Designing a minibinder against a Kocuria GAF domain-containing protein

The target is a GAF domain-containing protein from Kocuria, and the sequence shown may be just one domain of it.

Target sequence: MRNAPTSPPDLQGPTTSTPRFETARRNFQLARFELTAAALQELTVRVRTRYPQARELLLLCDDVEDGLYLAGITDGSGKALPTSGPLLDDRSTTQMIGNLRGSYLALLPDVVHDPVEQSFRVHLVQRSTGTPN

Starting minibinder, 94 residues: SGPRLKIVFISNDEVEIYDLDDNFIFKVYIKNDDTVVFELADGTAVELDRKEPHVLVVDYGDDSLIQQIFEDDDGNIVIKIADDGNLYEIVLTN

Backbone model:
Amino acid sequence: MRNAPTSPPDLQGPTTSTPRFETARRNFQLARFELTAAALQELTVRVRTRYPQARELLLLCDDVEDGLYLAGITDGSGKALPTSGPLLDDRSTTQMIGNLRGSYLALLPDVVHDPVEQSFRVHLVQRSTGTPN
Amino acid sequence: SGPRLKIVFISNDEVEIYDLDDNFIFKVYIKNDDTVVFELADGTAVELDRKEPHVLVVDYGDDSLIQQIFEDDDGNIVIKIADDGNLYEIVLTN
């Protein structure tokens, strides 16, 4: 038996299932989740390359024709950092943000979604131990 | 497109998920300091290492949900669920 890279186990609740359809739907959902996670990871890398001190991202939904956009970057003291400039204005950065899906983004442990503001706050991997009171 | 899931806490460390017709879909409970159990309505169960995040897709009826189960920095088990754009967050404590 070959060892393949593994997804999490596929657990089926009560269904009237057609196994092929449900397997394909499961794989599609997992792929969308992985694409969102990978796109956020790469966005985070680009932000931290530009600003090693960055601690939080703010993503907002633009108007109805655009997806999410990077609306804010803050350091550990809450100071705003520019969201434009080298690396951040690259077309590939915009494409990565375009691959974020809000409901999958909200599943990530370090992401807090506010449905009233339609915002996603991303806590960067290196969590601050000195967060001010 | 309103909520389609009912969340029922059995205790601080065990939650059951139902559809709106009261059909049991699955439950999640803390077994011990190392293990969380995910159990389907038919009794099929998976033991999950609580120190790692786990993404699970659950089919029920004609629908499907996706969830992530993980331990937060306070040692609580968090279950985040997305179902047809509806988002749920559940916290279990020892």

The site centers on two helical stretches of the target. One runs from the charged E22, R25 and R26 through Q29 to the hydrophobic L30 and F33. The other holds S103, Y104, A106 and L107, followed by P109 in a loop and H113 in a strand. The binder meets this surface mainly with its strands.

All structures and effects on binding described here are computed, and none is measured in an experiment. Each variant is made from and compared with the template, the best design so far. Replacements are always in the binder.

1. What happens with F to Y at position 70, where the phenylalanine rests against target P109? Result: The variant ranks far lower, and no reliable binding pose emerges. The starting contacts do not explain why one added hydroxyl costs so much in this template.

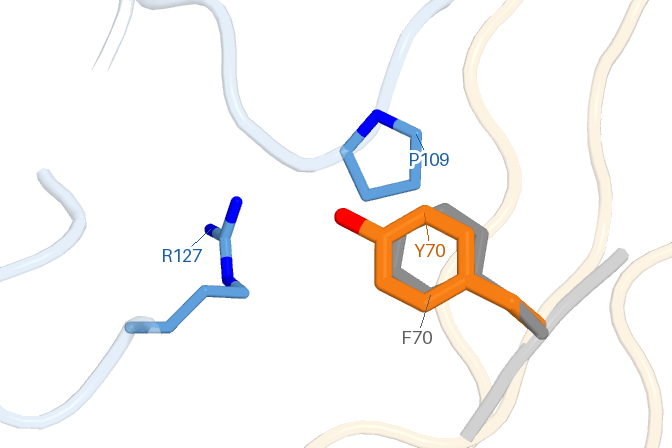
F to Y at position 70 beside target P109 and R127, with the old side chain gray, the new one orange and target residues blue. Dashes in these pictures mark polar contacts in a single prediction; the discussion ignores those that don't recur across predictions.

2. Binder V55 lies in a strand, against target L30 and F33. What does V to P at position 55 do? Result: It is predicted to destabilize the complex greatly. The binder shifts, and the proline touches only F33. Proline lacks a backbone amide hydrogen and probably distorts the strand.

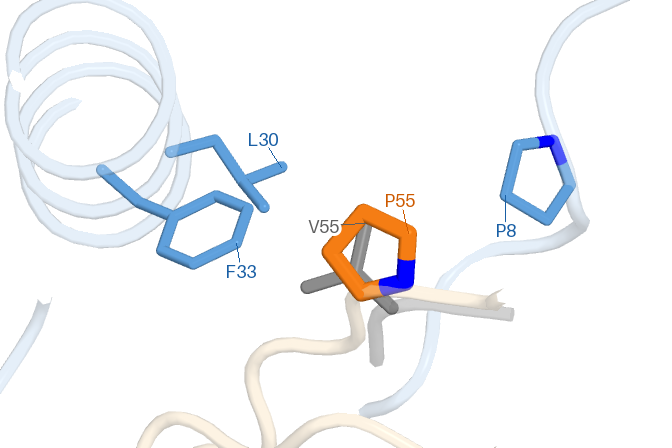
V to P at position 55, with target P8, L30 and F33.

3. What about S to L at position 64 together with F to A at position 70? The serine touches target R25 and hydrogen-bonds to Q29, while the phenylalanine meets target P109. Result: The pair ranks far lower, with no dependable pose. Losing the hydroxyl, the ring or both could be responsible.

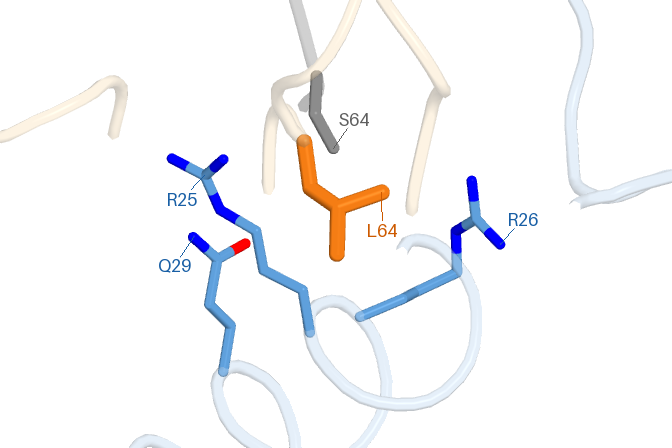
S to L at position 64, with target R25, R26 and Q29.

4. Binder L40, in a strand, contacts target L11 and Q12. How does L to F at position 40 fare? Result: It ranks far below the template, and the binder's placement becomes uncertain. A rigid ring may not fit where the leucine does.

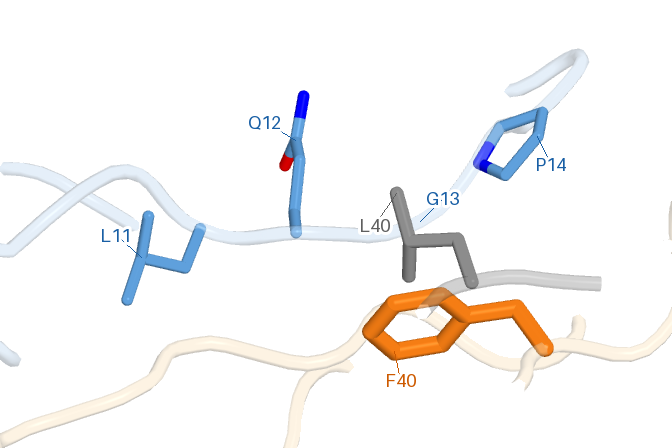
L to F at position 40, near target L11, Q12, G13 and P14.

5. What follows from Q to R at position 68, a strand position touching target P109? Result: Strong destabilization is predicted, without a trustworthy pose. A long, charged side chain may be poorly suited to this largely hydrophobic patch.

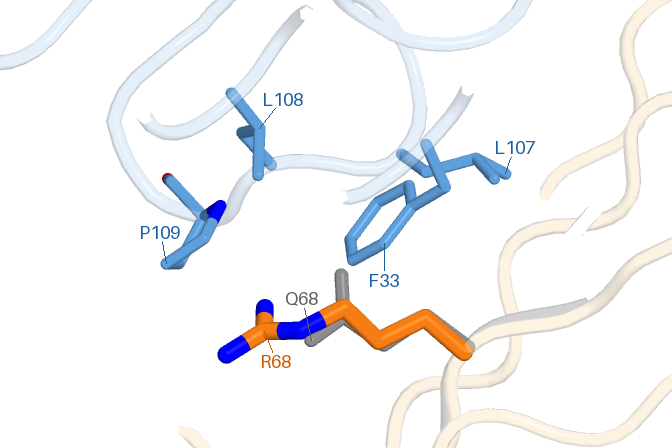
Q to R at position 68, with target F33, L107, L108 and P109.

6. Binder I66 reaches from its strand to target F33, Y104 and L107. What does I to L at position 66 change? Result: The variant ranks far lower and cannot be placed reliably. Since the two residues are equal in size, branching probably matters: isoleucine branches next to the backbone and favors strands.

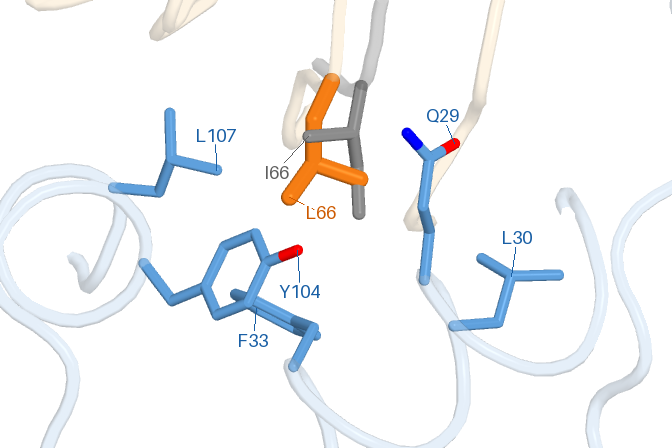
I to L at position 66, among target F33, Y104 and L107.

7. What if we combine F to Y at position 24, D to I at position 59, D to S at position 62 and A to P at position 82? Binder F24 grazes target P14, and binder D59 forms a salt bridge with target R25, lies against E22 and shares a backbone hydrogen bond with G13. The binder's D62 backbone bonds to target R25, and its A82 touches target S103 and L107. Result: The combination ranks far lower, with no credible pose. The missing charge and a proline within a strand are both plausible causes, but neither is isolated.

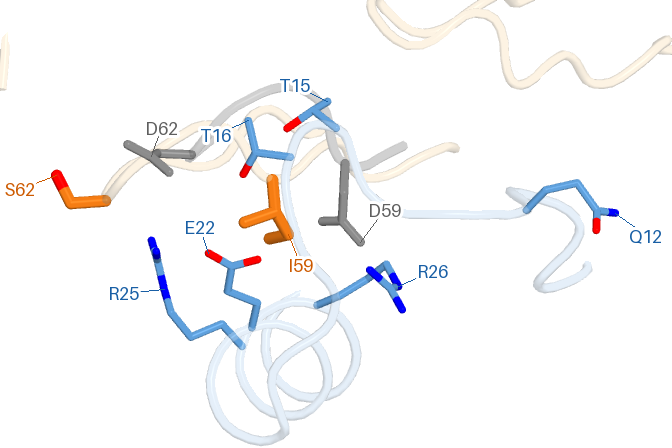
D to I at position 59 and D to S at position 62, with target E22, R25 and R26.

8. What does A to S at position 82 do, where the alanine sits against target S103 and L107? Result: It is predicted to stabilize the complex, and this variant becomes the template. The serine keeps the L107 contact. A small polar group may suit this spot, though the contacts here show no clear gain.

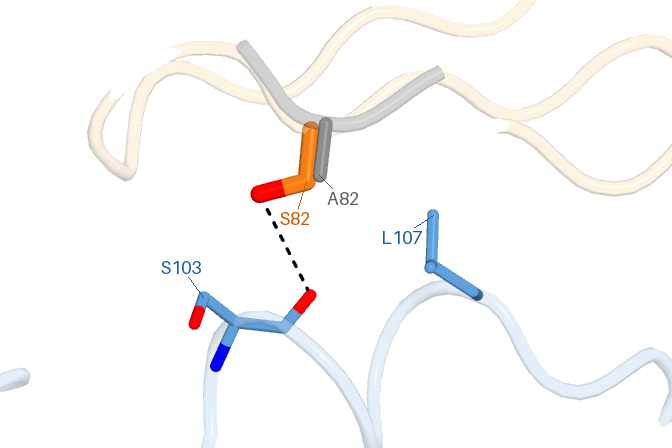
A to S at position 82, beside target S103 and L107.

9. How does F to Y at position 70 fare alongside L to F at position 87? Binder F70 touches target P109, and binder L87, in another strand, touches target S103, A106 and H113. Result: The variant ranks higher, and both replacements enter the template. The tyrosine stays on P109, while the new phenylalanine adds target G102 and F120 to the leucine's contacts. Binder V55 loses target L30, and binder K80 loses its bond to the target A106 backbone. Broader packing at position 87 may help, but credit cannot be divided. The tyrosine that fares badly in variant 1 apparently depends on its context.

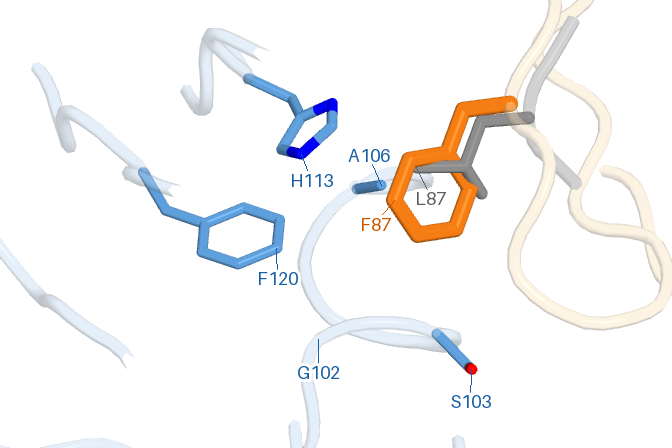
L to F at position 87, with target G102, S103, A106, H113 and F120.

10. Binder E52 sits in a loop without lasting target contact. What comes of E to K at position 52? Result: The ranking is essentially unchanged, and the template stays. The lysine makes no steady contact either, which probably explains why reversing the charge matters so little.

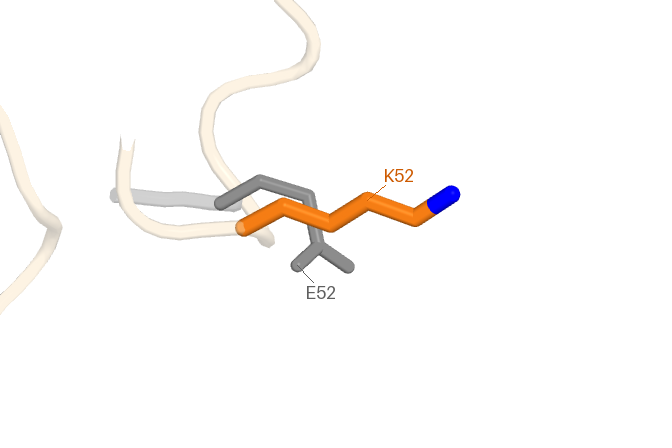
E to K at position 52, with no target residue near enough to draw.

11. What about L to H at position 65, a strand position that only brushes target Q29? Result: It ranks far lower. The histidine finds no lasting partner, and the binder shifts. Binder D59 and S64 gain packing against target R26, but the hydrogen bonds from binder S64 to target Q29 and from binder Q68 to target L107 disappear, as does the contact with target F120. The leucine may support the interface indirectly.

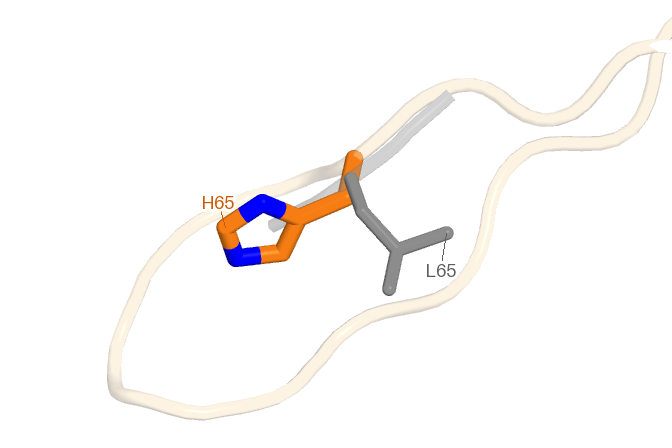
L to H at position 65, with no target residue within drawing range.

12. Binder Y70 rests on target P109. What does Y to I at position 70 do? Result: A large destabilization is predicted, and the pose is uncertain. Aromatic rings stack well on proline, an interaction that isoleucine presumably cannot replace.

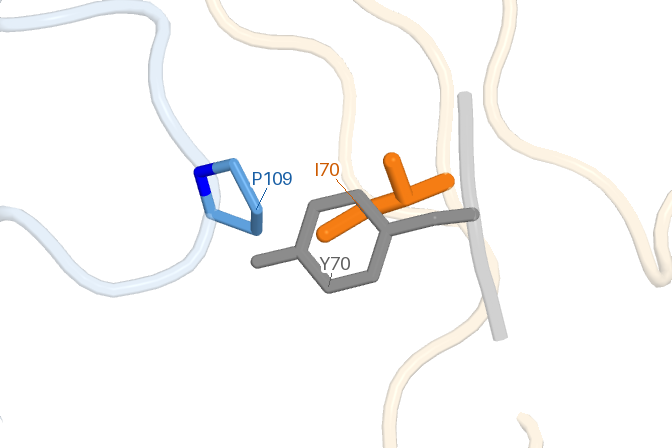
Y to I at position 70, beside target P109.

13. What happens with D to N at position 42, L to I at position 56, and Q to M at both positions 67 and 68? The first two lack steady target contacts, binder Q67 grazes target L107, and binder Q68 hydrogen-bonds to that residue's backbone. Result: The variant ranks higher and becomes the template, with all four replacements. The pose shifts, and binder M68 packs against target F33 and L107, while the other three still make little or no contact. Binder V55 regains target L30, and binder F87 leaves target F120. Hydrophobic packing by M68 is a plausible reason, though it is not tested alone.

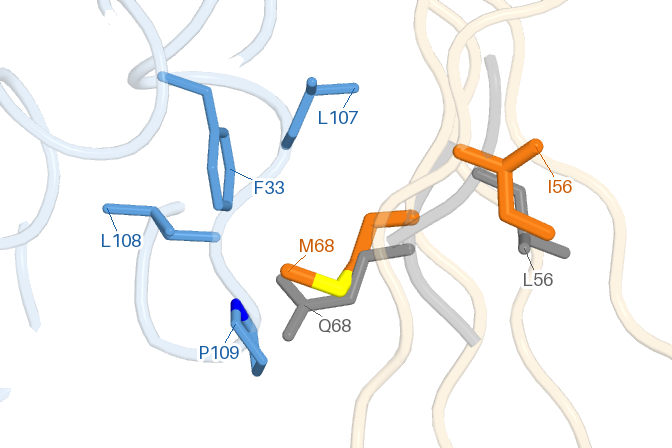
Q to M at position 68 and L to I at position 56, with target F33, L107, L108 and P109.

14. How do S to E at position 64, I to L at position 66, Y to L at position 70 and F to L at position 87 fare together? On the target, the serine bonds to R25 and Q29, and the isoleucine touches Q29, F33, Y104 and L107. The tyrosine meets target P109, and the phenylalanine covers target V64, S103, A106 and H113. Result: They rank far lower, despite a salt bridge from the glutamate to R25 and added hydrogen bonds to target A106 and E65. Binder L66 loses Q29, L70 keeps P109, and L87 keeps only A106 and H113. Poorer packing may outweigh the polar gains.

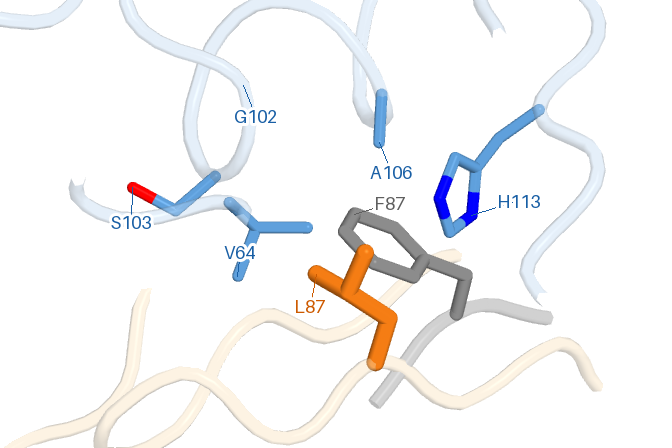
F to L at position 87, with target V64, S103, A106 and H113.

15. What of Y to W at position 70, where the tyrosine lies on target P109? Result: The variant ranks about level, so the template keeps tyrosine. Tryptophan also covers P109, and binder K80 regains its bond to target A106. Either ring seems to supply a suitable flat face.

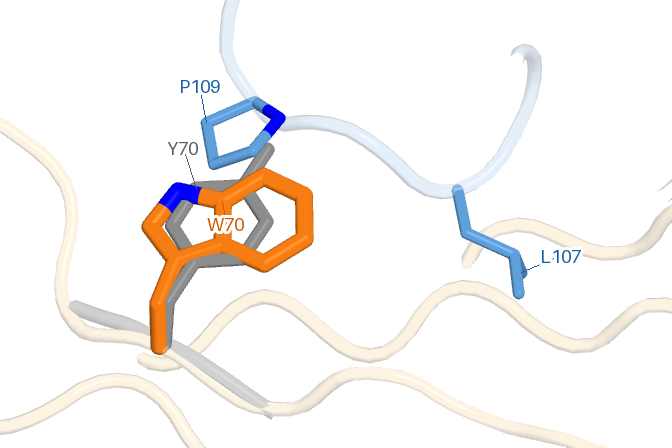
Y to W at position 70 near target L107 and P109, with the old binder laid onto the new pose.

16. What follows from D to A at position 62 with L to H at position 65? The aspartate, in a loop, bonds to target R25 through its backbone, and the leucine skims target Q29. Result: The pair is predicted to destabilize the complex. Alanine keeps the backbone bond, but binder D63 loses its own to R25, and histidine has no steady contact. Variant 11 makes the histidine the likelier cause.

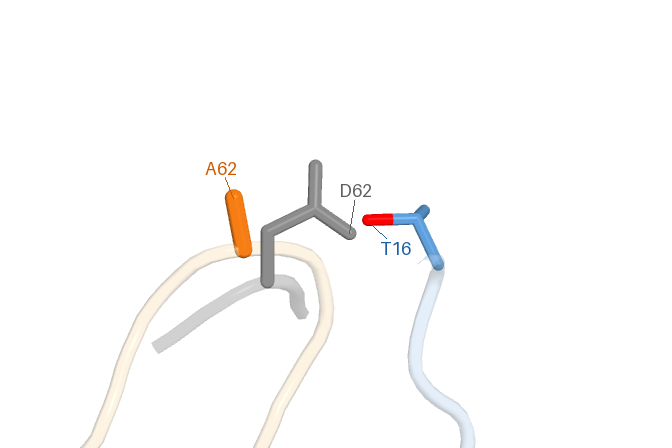
D to A at position 62, near target T16.

17. Binder V57 touches target R26 and L30 from a strand, and binder Y70 touches target P109. What do V to F at position 57 and Y to M at position 70 do? Result: The variant ranks far lower. The phenylalanine meets target Q29 and L30, and methionine stays on P109. Binder V55 loses L30, and both backbone bonds to target R25 vanish. Crowding at position 57, the missing ring at 70, or both may be responsible.

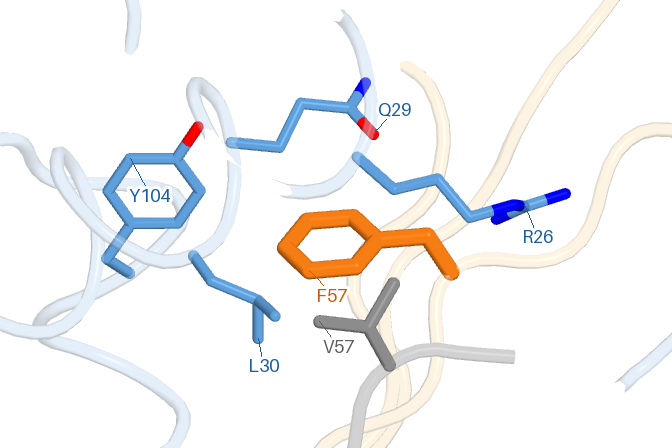
V to F at position 57, with target R26, Q29, L30 and Y104.

18. What if we make D to V at position 59, D to A at position 63, S to K at position 64 and L to V at position 65? Binder D59, near target E22, forms salt bridges with target R25 and R26. The binder's D63 backbone bonds to R25, its S64 bonds to R25 and target Q29, and its L65 brushes Q29. Result: Strong destabilization is predicted. The valine at 59 touches E22, but the other three make little or no contact, and the polar network around R25 is gone. Removing acids and adding a lysine beside two arginines probably contributes.

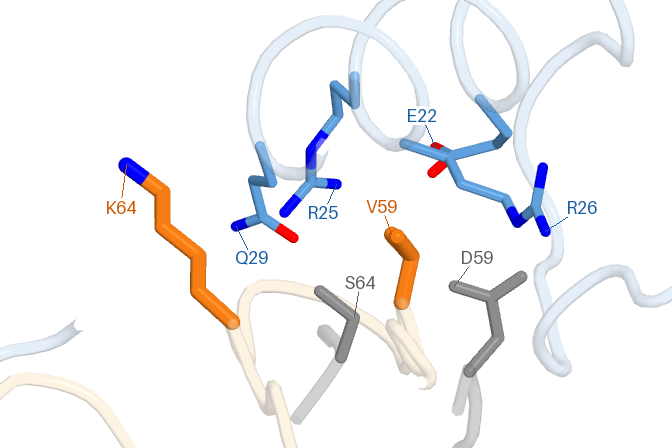
D to V at position 59 and S to K at position 64, with target E22, R25, R26 and Q29.

19. How does L to Q at position 65 fare, given the leucine's faint contact with target Q29? Result: It ranks lower. Glutamine also just grazes Q29, and binder I66 loses its contact there. As with histidine, the effect seems indirect.

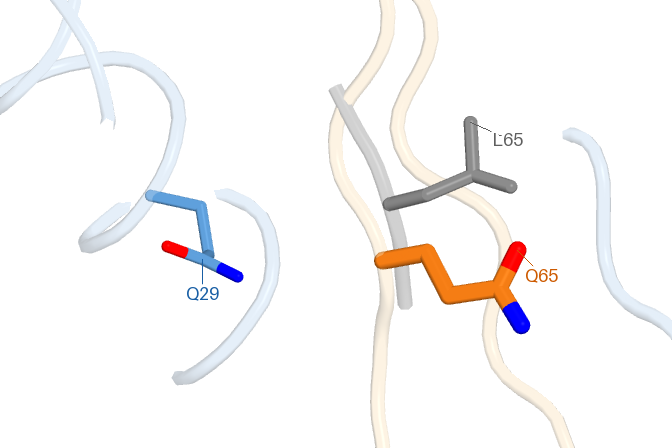
L to Q at position 65, beside target Q29.

The best design is variant 13, which ranks far above the start and has a confidently predicted interface. Its new residues are N42, I56, M67, M68, Y70, S82 and F87.

Final sequence: SGPRLKIVFISNDEVEIYDLDDNFIFKVYIKNDDTVVFELANGTAVELDRKEPHVIVVDYGDDSLIMMIYEDDDGNIVIKISDDGNFYEIVLTN

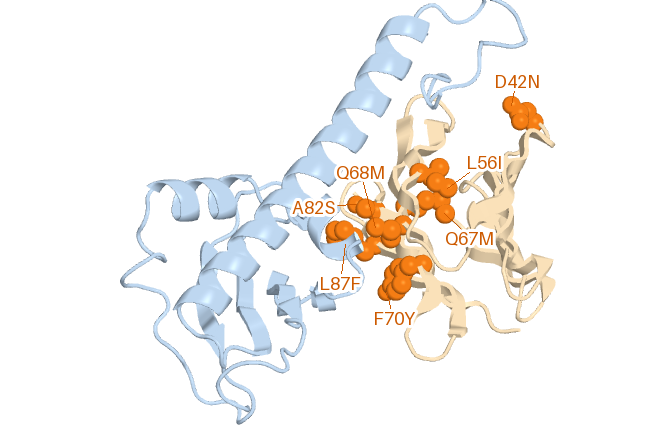
The whole final complex, with the target pale blue, the binder pale orange and side chains that differ from the start as orange spheres.

What, then, does this target want from a binder? The predictions favor a hydrophobic center: valines at binder positions 55 and 57 against target L30, and isoleucine at 66 and methionine at 68 against target F33 and L107. They favor aromatic rings alongside it, at position 70 on target P109 and at 87 over target S103, A106 and H113. The support for positions 57, 68 and 87 rests largely on combined replacements.

At the polar end, the favored binder offers D59 to target R25 and R26, a small S64 to target R25 and Q29, and the backbone of positions 62 and 63 to R25. Across the site, binder K80 hydrogen-bonds to the backbone of target L108 and V111, and binder S82 to that of target S103.

The predictions argue against proline in the contacting strands, added bulk at binder positions 40 and 57, leucine at 66, positive charge at 64 or 68, and a nonaromatic residue at 70. They also favor keeping leucine over a polar residue at 65, even though it hardly meets the target.